Side-chain swaps in a minibinder against a DUF1937 protein

The target was a DUF1937 domain-containing protein from a viral metagenome.

Target sequence: MEKTSEITYLASVYFSPDWKVKEHRYNLACQACNFLIRDENIMVFSPIVHWHHVSVRFGIPGDYQTWKEYNGRMIELLSSFTILLTNDWEESKGGADELEYAQLLGKPIKTLKHLKNNKFKLLD

Starting minibinder: SNKEKQELLFSVLRLIRLNQKIEPRVTKYFKENGGEGKAFKKYKRQNKKFKKYLKKQKKDIEDSL

Co-folded model of the target and the binder:
């Protein structure tokens, strides 16, 4: 019933001064969204997938502070909060702040485990 | 592979530690902004589920090593 209209907010690490790392993180977020959409039939919003090309093309800074208000409003609007667990997840100060905010709002928290060969498993 | 399982275990452990740091801040926020109410009760219920889930994931990974 309410599950058919639910959209999850996908939180994942993004920003790096190293362009190659930033592109890798963008591509991983895309693959995670593909998995959620196709394999789990879950509606997902990723601020990274949504805004990466706009940010890069027009020179909008990709750091957490620049997007904090926008992402916070999306967390408020969406029904759950899903963490993309990668080996470098803790490097994201924004991820920690977003998790805290999602918890303040009482959102269900899910985790999406990144496995070898860009496979994923949703831990609910 | 054991390496993949170890990396995932570290991620779960870091998330457990992060949640332990978050809990007192969220609790303080609610105590300062109305105390016991529907929102604080919802947070406590969801956080209890989240903590139980993380403990189970930690144990499952450890048992698989």
């Amino acid at each position: 019933m309410e599950k058919t209209s639910e959209i999850t907010y996908l939180a994942s690490v993004y920003f790096s001064p190293d362009w190659k790392v930033k592109e890798h993180r963008y591509n991983l977020a895309c693959q995670a969204c593909n998995f959620l959409i196709r394999d789990e039939n879950i509606m997902v919003f990723s601020p990274i997938v949504h805004w990466h090309h706009v940010s890069v093309r027009f020179g909008i800074p990709g750091d957490y502070q620049t997007w904090k208000e926008y992402n916070g409003r999306m967390i408020e609007l969406l029904s759950s909060f899903t963490i993309l667990l990668t080996n470098d997840w803790e490097e994201s100060k924004g991820g920690a702040d977003e998790l805290e905010y999602a918890q303040l709002l009482g959102k269900p928290i899910k985790t999406l485990k990144h496995l070898k060969n860009n496979k994923f498993k949703l831990l609910d | 592979s054991n390496k993949e399982k170890q990396e995932l275990l570290f991620s779960v452990l870091r998330l457990i530690r992060l949640n332990q740091k978050i809990e007192p801040r969220v609790t303080k926020y609610f105590k300062e902004n109305g105390g016991e109410g529907k929102a604080f009760k919802k947070y406590k219920r969801q956080n209890k589920k989240f903590k139980k889930y993380l403990k189970k994931q930690k144990k499952d990974i450890e048992d698989s090593l």

All structures and binding effects here were computed rather than measured, and they could be mistaken.

The first mutant combined R25K in binder helix 1 with Y43F in helix 2. Arg25 had formed a salt bridge with target Glu100, and Tyr43 had rested against target Gln103. The prediction flagged the pair as probably tighter than the start, making it the incumbent. Lys25 kept the bridge and also packed against Glu100, while Phe43 stayed on Gln103. The charge and the ring apparently sufficed without the guanidinium and hydroxyl groups, though neither swap could be credited alone.

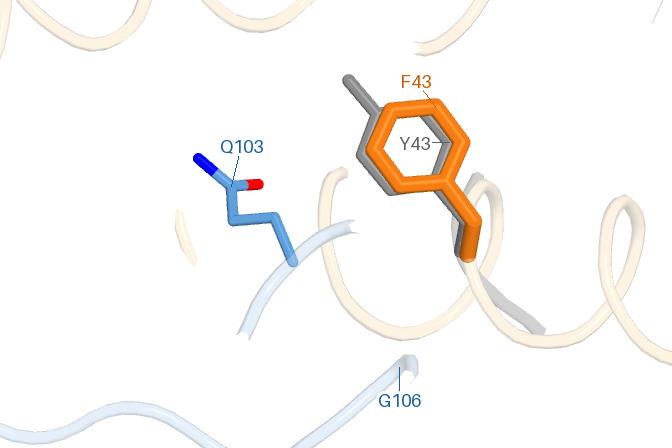
Y43F beside target Gln103 and Gly106, with the old side chain gray, the new one orange and target residues blue. In every panel, a dashed line is a polar contact in that particular model; the text follows the consensus of the predictions, so the two can differ.

Next came E4D, L15F and Y53L. In helix 1, Glu4 had touched target Lys116, and Leu15 target Ile83 and Trp89. In helix 2, Tyr53 had lain against target Lys110, Leu123 and Asp124, hydrogen bonding to Thr111 and the Leu123 backbone. This set was predicted to underperform the incumbent by a wide margin. No reliable complex emerged, so contacts could not explain the loss, although a phenyl ring may have crowded the leucine's site.

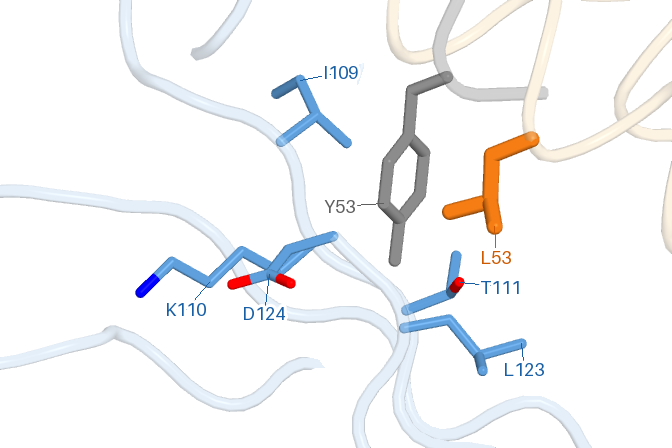
Y53L near target Lys110, Thr111, Leu123 and Asp124.

E4D was then paired with L8Y and L15Y, all in helix 1, where the old residues had met target Lys116, Lys113 and the Ile83/Trp89 patch, respectively. Think of this trio as a large downgrade to predicted binding. The binder could not be placed with confidence. A bulky ring with a polar tip might have suited that hydrophobic patch poorly, but the three swaps were not separable.

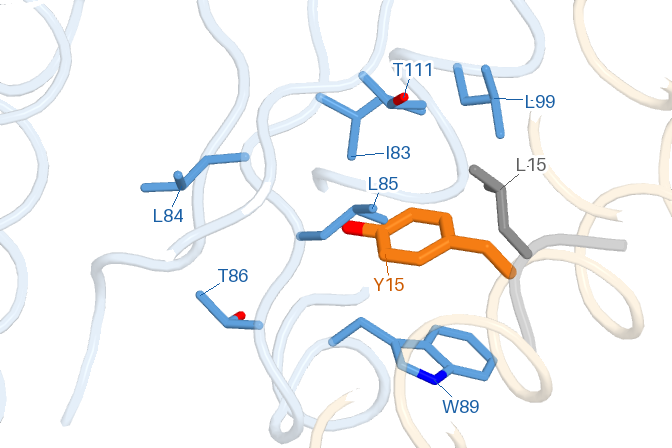
L15Y among target Ile83, Leu85, Trp89 and Leu99.

L15A with Y53R trimmed the side chain on target Ile83 and Trp89 and put a positive charge in place of the ring beside target Lys110 and Leu123. The computed affinity went sharply down, with no trustworthy pose to inspect. Alanine could have left a hydrophobic gap, and arginine could have been uncomfortable next to Lys110.

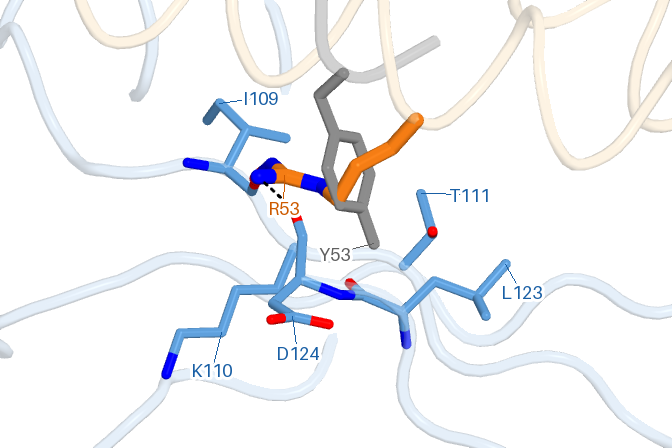
Y53R near target Lys110, Leu123 and Asp124.

Another mutant joined L15A to I22V, shortening both the leucine on target Ile83 and Trp89 and the helix 1 isoleucine on target Leu99, Glu100 and Gln103. It was flagged in the prediction as probably far looser than the incumbent. Its binding mode was unresolved, but removing nonpolar bulk at two points along one helix plausibly weakened the packing.

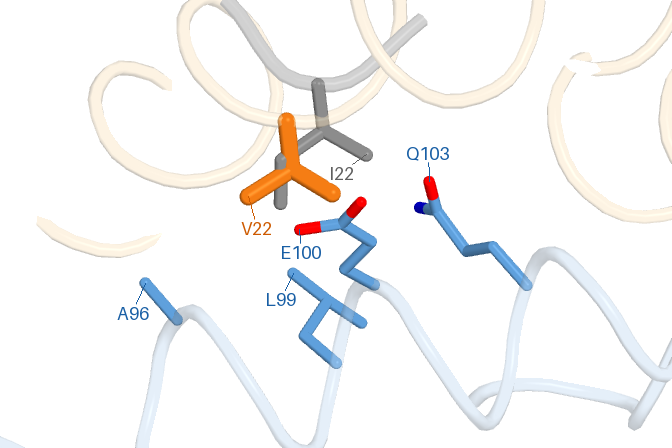
I22V facing target Ala96, Leu99, Glu100 and Gln103.

L15F and I22M changed those same two contacts, alongside F30Y farther along helix 1, where Phe30 had leaned on target Leu104. Against the incumbent, the set's predicted standing was much lower, again without a dependable pose. Every mutant replacing Leu15 had now behaved this way, which suggested a site fitted to leucine, though that position was never changed alone.

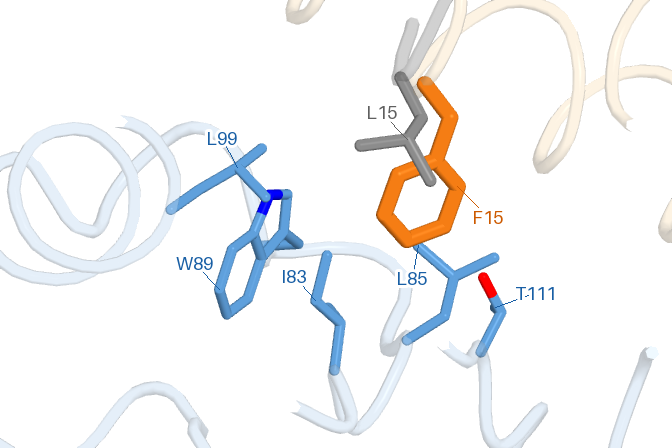
L15F among target Ile83, Leu85, Trp89 and Leu99.

Y53L and Q57F altered neighboring turns of helix 2. Both old residues had touched target Leu123, with Tyr53 also reaching target Lys110, Thr111 and Asp124. The pair amounted to a major downgrade in modelled binding. Phe57 reached target Leu85, Lys113 and Leu123, but Leu53 held only Leu123 and Asp124, and binder Asn47 lost its hydrogen bond to target Gln103. The short, branched leucine perhaps covered too little of the target's strand.

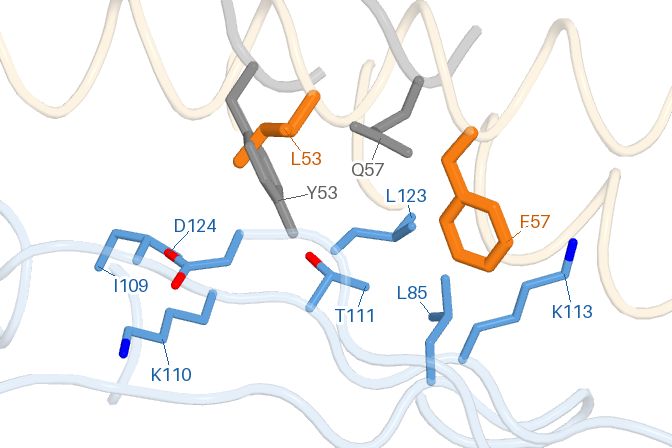
Y53L and Q57F with target Leu85, Lys110, Thr111, Lys113, Leu123 and Asp124.

Q46Y and Q57Y replaced two helix 2 glutamines, the first lying on target loop residues Gly106 and Pro108, the second on target Leu123. Predicted affinity fell steeply. The binder shifted, neither tyrosine found a lasting partner, and hydrogen bonds to target Gln103 and Thr111 disappeared. One or both rings may have been too bulky for the original arrangement.

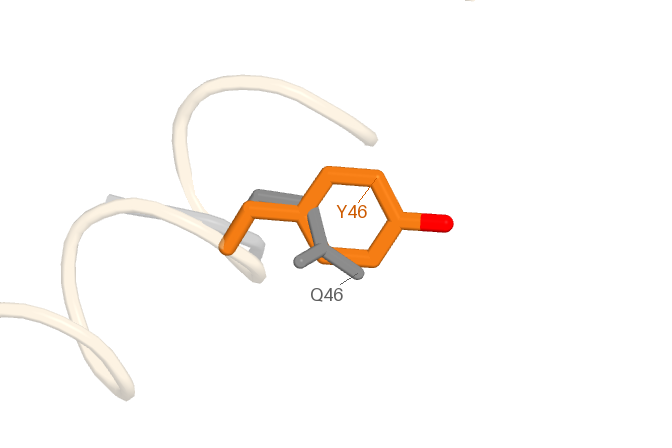
Q46Y with the old binder laid onto the new pose and no target residue close enough to draw.

L18E and K25Y changed the helix 1 leucine nestled against target Trp89, Ala96 and Leu99 and the lysine paired with target Glu100. The calculation flagged this mutant as probably much looser and gave it no convincing placement. Burying a carboxylate among nonpolar groups is usually costly, and tyrosine cannot form a salt bridge, so either swap could have hurt.

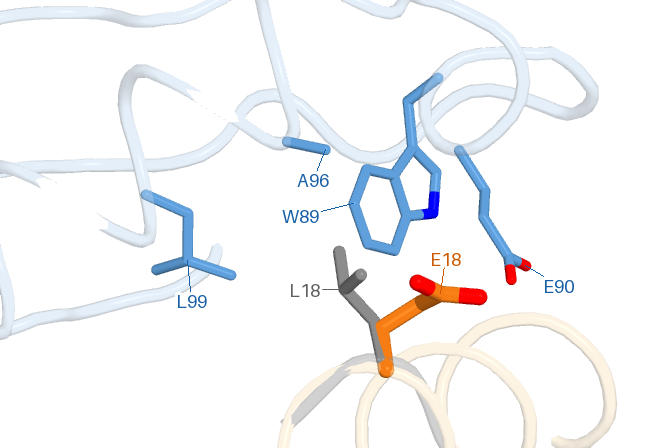
L18E laid onto the earlier design's pose, near target Trp89, Glu90, Ala96 and Leu99.

In helix 2, K42A, F43N and N47H came together. Lys42 had touched target Gly106, while Phe43 had packed against target Gln103 and Asn47 had hydrogen bonded to it. The set was computed to trail the incumbent badly. His47 kept that bond and Asn43 bonded to the backbone of target Gln103 and Leu104, but Ala42 had no stable contact and binder Phe30 came off Leu104. The new polar contacts apparently did not repay the lost packing.

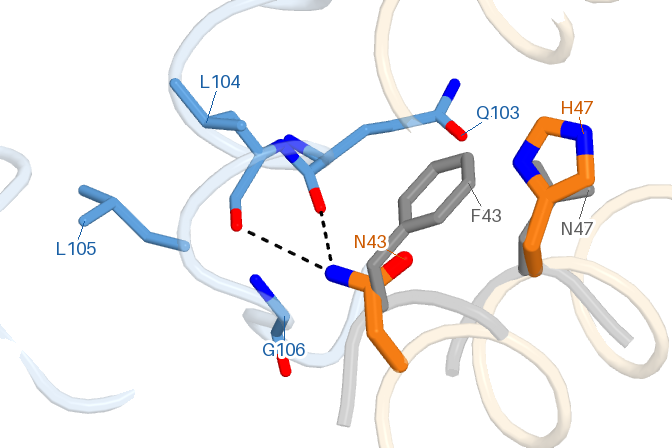
F43N and N47H beside target Gln103, Leu104 and Gly106.

L8Y returned, this time with T27V. Leu8 had touched only target Lys113, and Thr27, also in helix 1, had no regular partner on the target. Think of this pair as an upgrade to predicted binding, and it became the incumbent. Tyr8 spread across target Leu85, Lys113 and Leu123, while Val27 stayed off the interface. Wider coverage of those strand residues was the likelier cause, though valine could have helped indirectly. In hindsight, L8Y alone probably had not sunk the earlier trio.

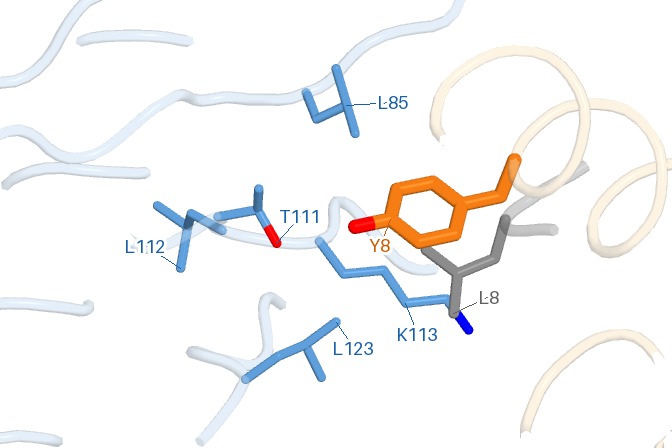
L8Y against target Leu85, Lys113 and Leu123.

F30Y and K58Y followed. Phe30 had sat on target Leu104, whereas Lys58 in helix 2 had made no consistent contact. Expected affinity dropped a long way. Tyr30 still packed against Leu104 and added a hydrogen bond to its backbone, and Tyr58 remained unengaged, so the contacts did not explain the result.

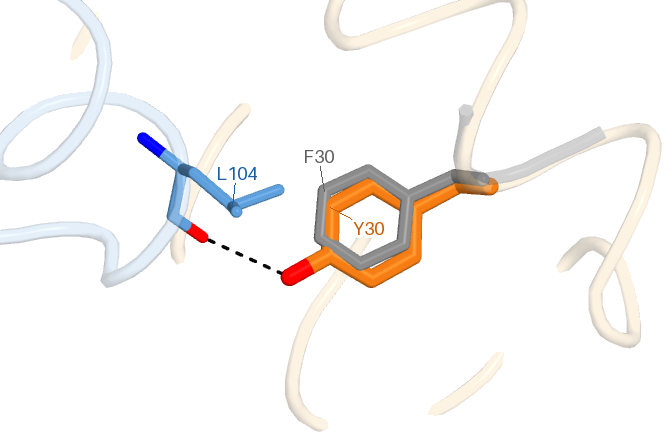
F30Y next to target Leu104.

Y8Q and Q46R replaced the ring spanning target Leu85, Lys113 and Leu123 and the glutamine on target Gly106 and Pro108. The prediction marked them as probably far looser than the incumbent. Gln8 kept Lys113 and bonded to the backbone of target His114, but let go of both leucines. Arg46 kept Pro108 and bonded to the Gly106 backbone. Lost hydrophobic coverage may again have outweighed new hydrogen bonds.

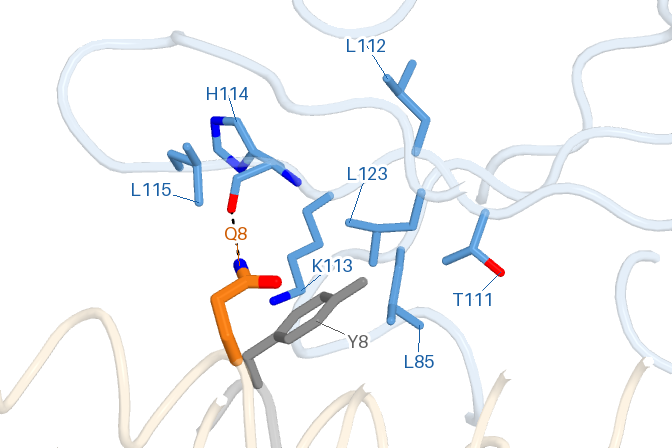
Y8Q near target Leu85, Lys113, His114 and Leu123.

Y8F took the hydroxyl off that same ring, while F50M replaced the helix 2 phenylalanine resting on target Ile109. The pair was predicted to underperform the incumbent severely, and no credible pose was available to show why. The hydroxyl at position 8, the rigid ring at 50, or both may have mattered.

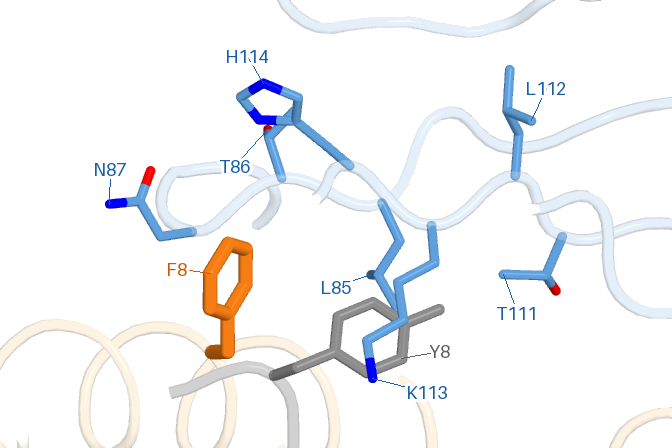
Y8F near target Leu85, Thr111 and Lys113.

Y8L and F43Y restored two starting residues, together with R14K in helix 1. Tyr8 had covered target Leu85, Lys113 and Leu123, Phe43 had met target Gln103, and Arg14 had engaged target Glu90 and the Asn87 backbone. This counted as a downgrade to modelled binding. Leu8 reached only Lys113, Tyr43 stayed on Gln103, and Lys14 kept the Glu90 salt bridge but lost the backbone hydrogen bond. Binder Glu7 picked up Asn87, seemingly without making up for those losses.

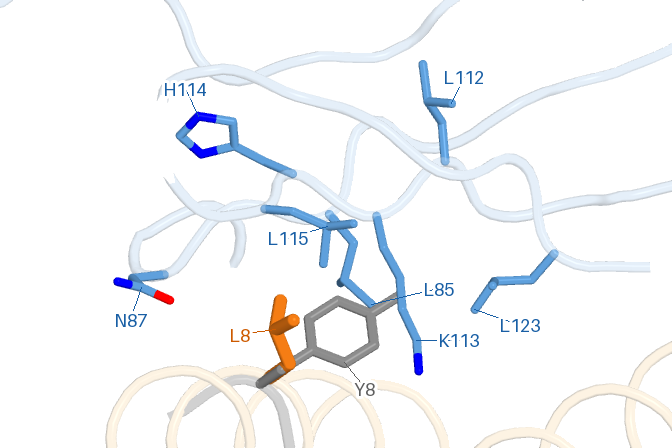
Y8L near target Leu85, Lys113 and Leu123.

L18E, K25F and F50Y altered the leucine on target Trp89, Ala96 and Leu99, the lysine bridging to target Glu100, and the ring on target Ile109. The affinity prediction went far down, and the binder's position was left uncertain. As with the earlier L18E mutant, a charge in a greasy site and a missing salt bridge were reasonable suspects.

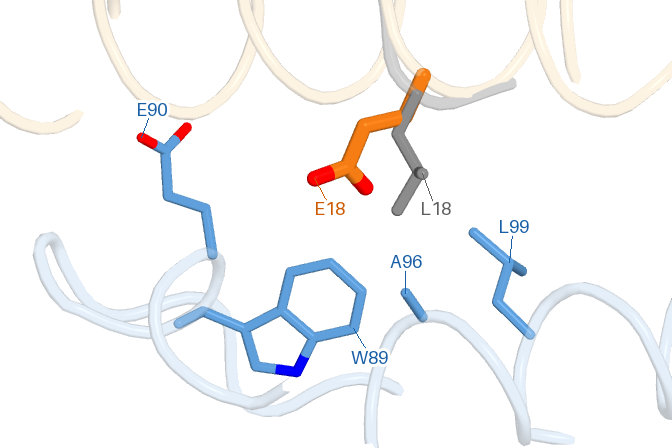
L18E with target Trp89, Glu90, Ala96 and Leu99, the mutant overlaid on the earlier design's pose.

S11A, P24K and Y53M spanned both helices. Ser11 had touched target Leu85, Pro24 had no persistent contact, and Tyr53 had covered target Lys110, Thr111, Leu123 and Asp124, with backbone hydrogen bonds to Thr111 and Leu123. The prediction flagged the set as probably tighter, and it took over as incumbent. Met53 kept all that packing without the hydrogen bonds, unlike the earlier leucine, suggesting that reach mattered more than the hydroxyl. Ala11 stayed on Leu85 and Lys24 remained off the target, while binder Tyr8 slipped off Leu123. Adding alanine and removing proline could also have steadied helix 1, so the credit could not be assigned.

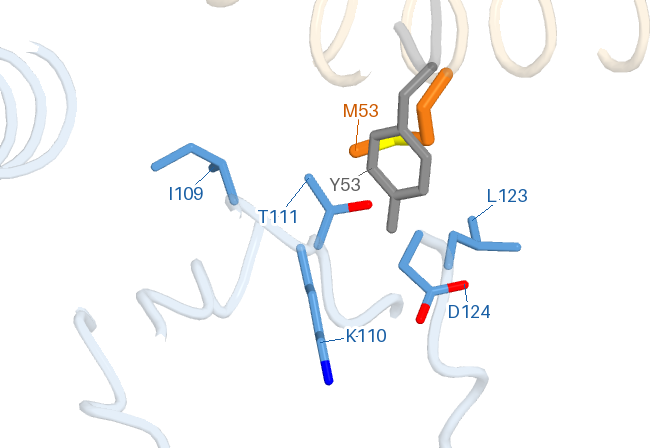
Y53M against target Lys110, Thr111, Leu123 and Asp124.

E4Q and K42R changed the glutamate salt-bridged to target Lys116 and the lysine on target Gly106. The pair was predicted to roughly match the incumbent, which stayed in place. Gln4 only grazed Lys116, and Arg42 still lay against Gly106. That salt bridge perhaps contributed little, unless arginine offset its loss.

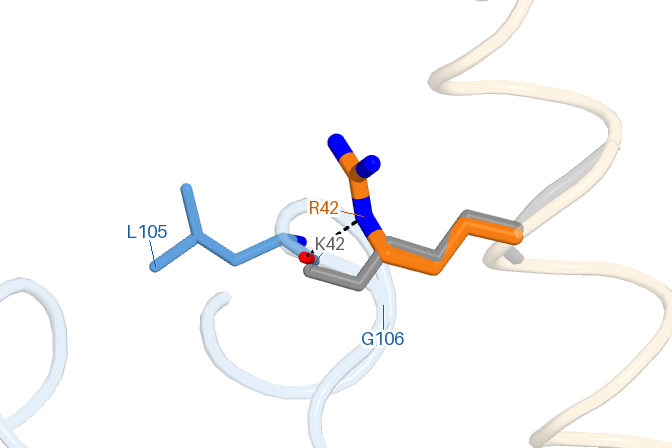
K42R beside target Leu105 and Gly106.

The best design overall carried L8Y, S11A, P24K, R25K, T27V, Y43F and Y53M. It was predicted to bind far better than the start, with a confidently modelled interface.

Final sequence: SNKEKQEYLFAVLRLIRLNQKIEKKVVKYFKENGGEGKAFKKFKRQNKKFKKMLKKQKKDIEDSL

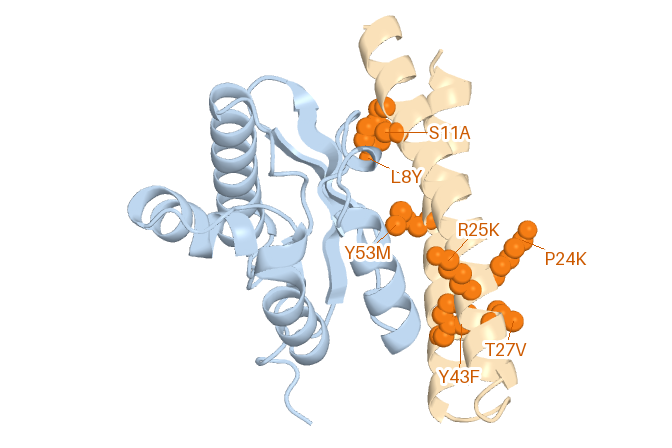
The whole final complex, with the target pale blue, the binder pale orange and side chains that differ from the start as orange spheres.

For this target, the predictions favored a closely fitted hydrophobic face on binder helix 1. That meant Tyr8 over target Leu85 and Lys113, a small residue at 11, Leu15 on target Ile83 and Leu85, Leu18 by target Ala96, and Ile22 on target Leu99, with binder Val26, Tyr29 and Phe30 around target Leu104. Positive side chains at binder positions 14 and 25 complemented target Glu90 and Glu100.

On helix 2, they favored Phe43 and Asn47 at target Gln103, Phe50 on target Ile109, glutamines at 46 and 57, and a long, uncharged residue at 53 reaching from target Lys110 and Thr111 to Leu123. They disfavored mutants that resized binder Leu15, charged position 18, put rings at 25, 46 or 57, or traded packing for extra hydrogen bonds. Since every mutant carried several swaps, each of these single-position preferences remained an inference.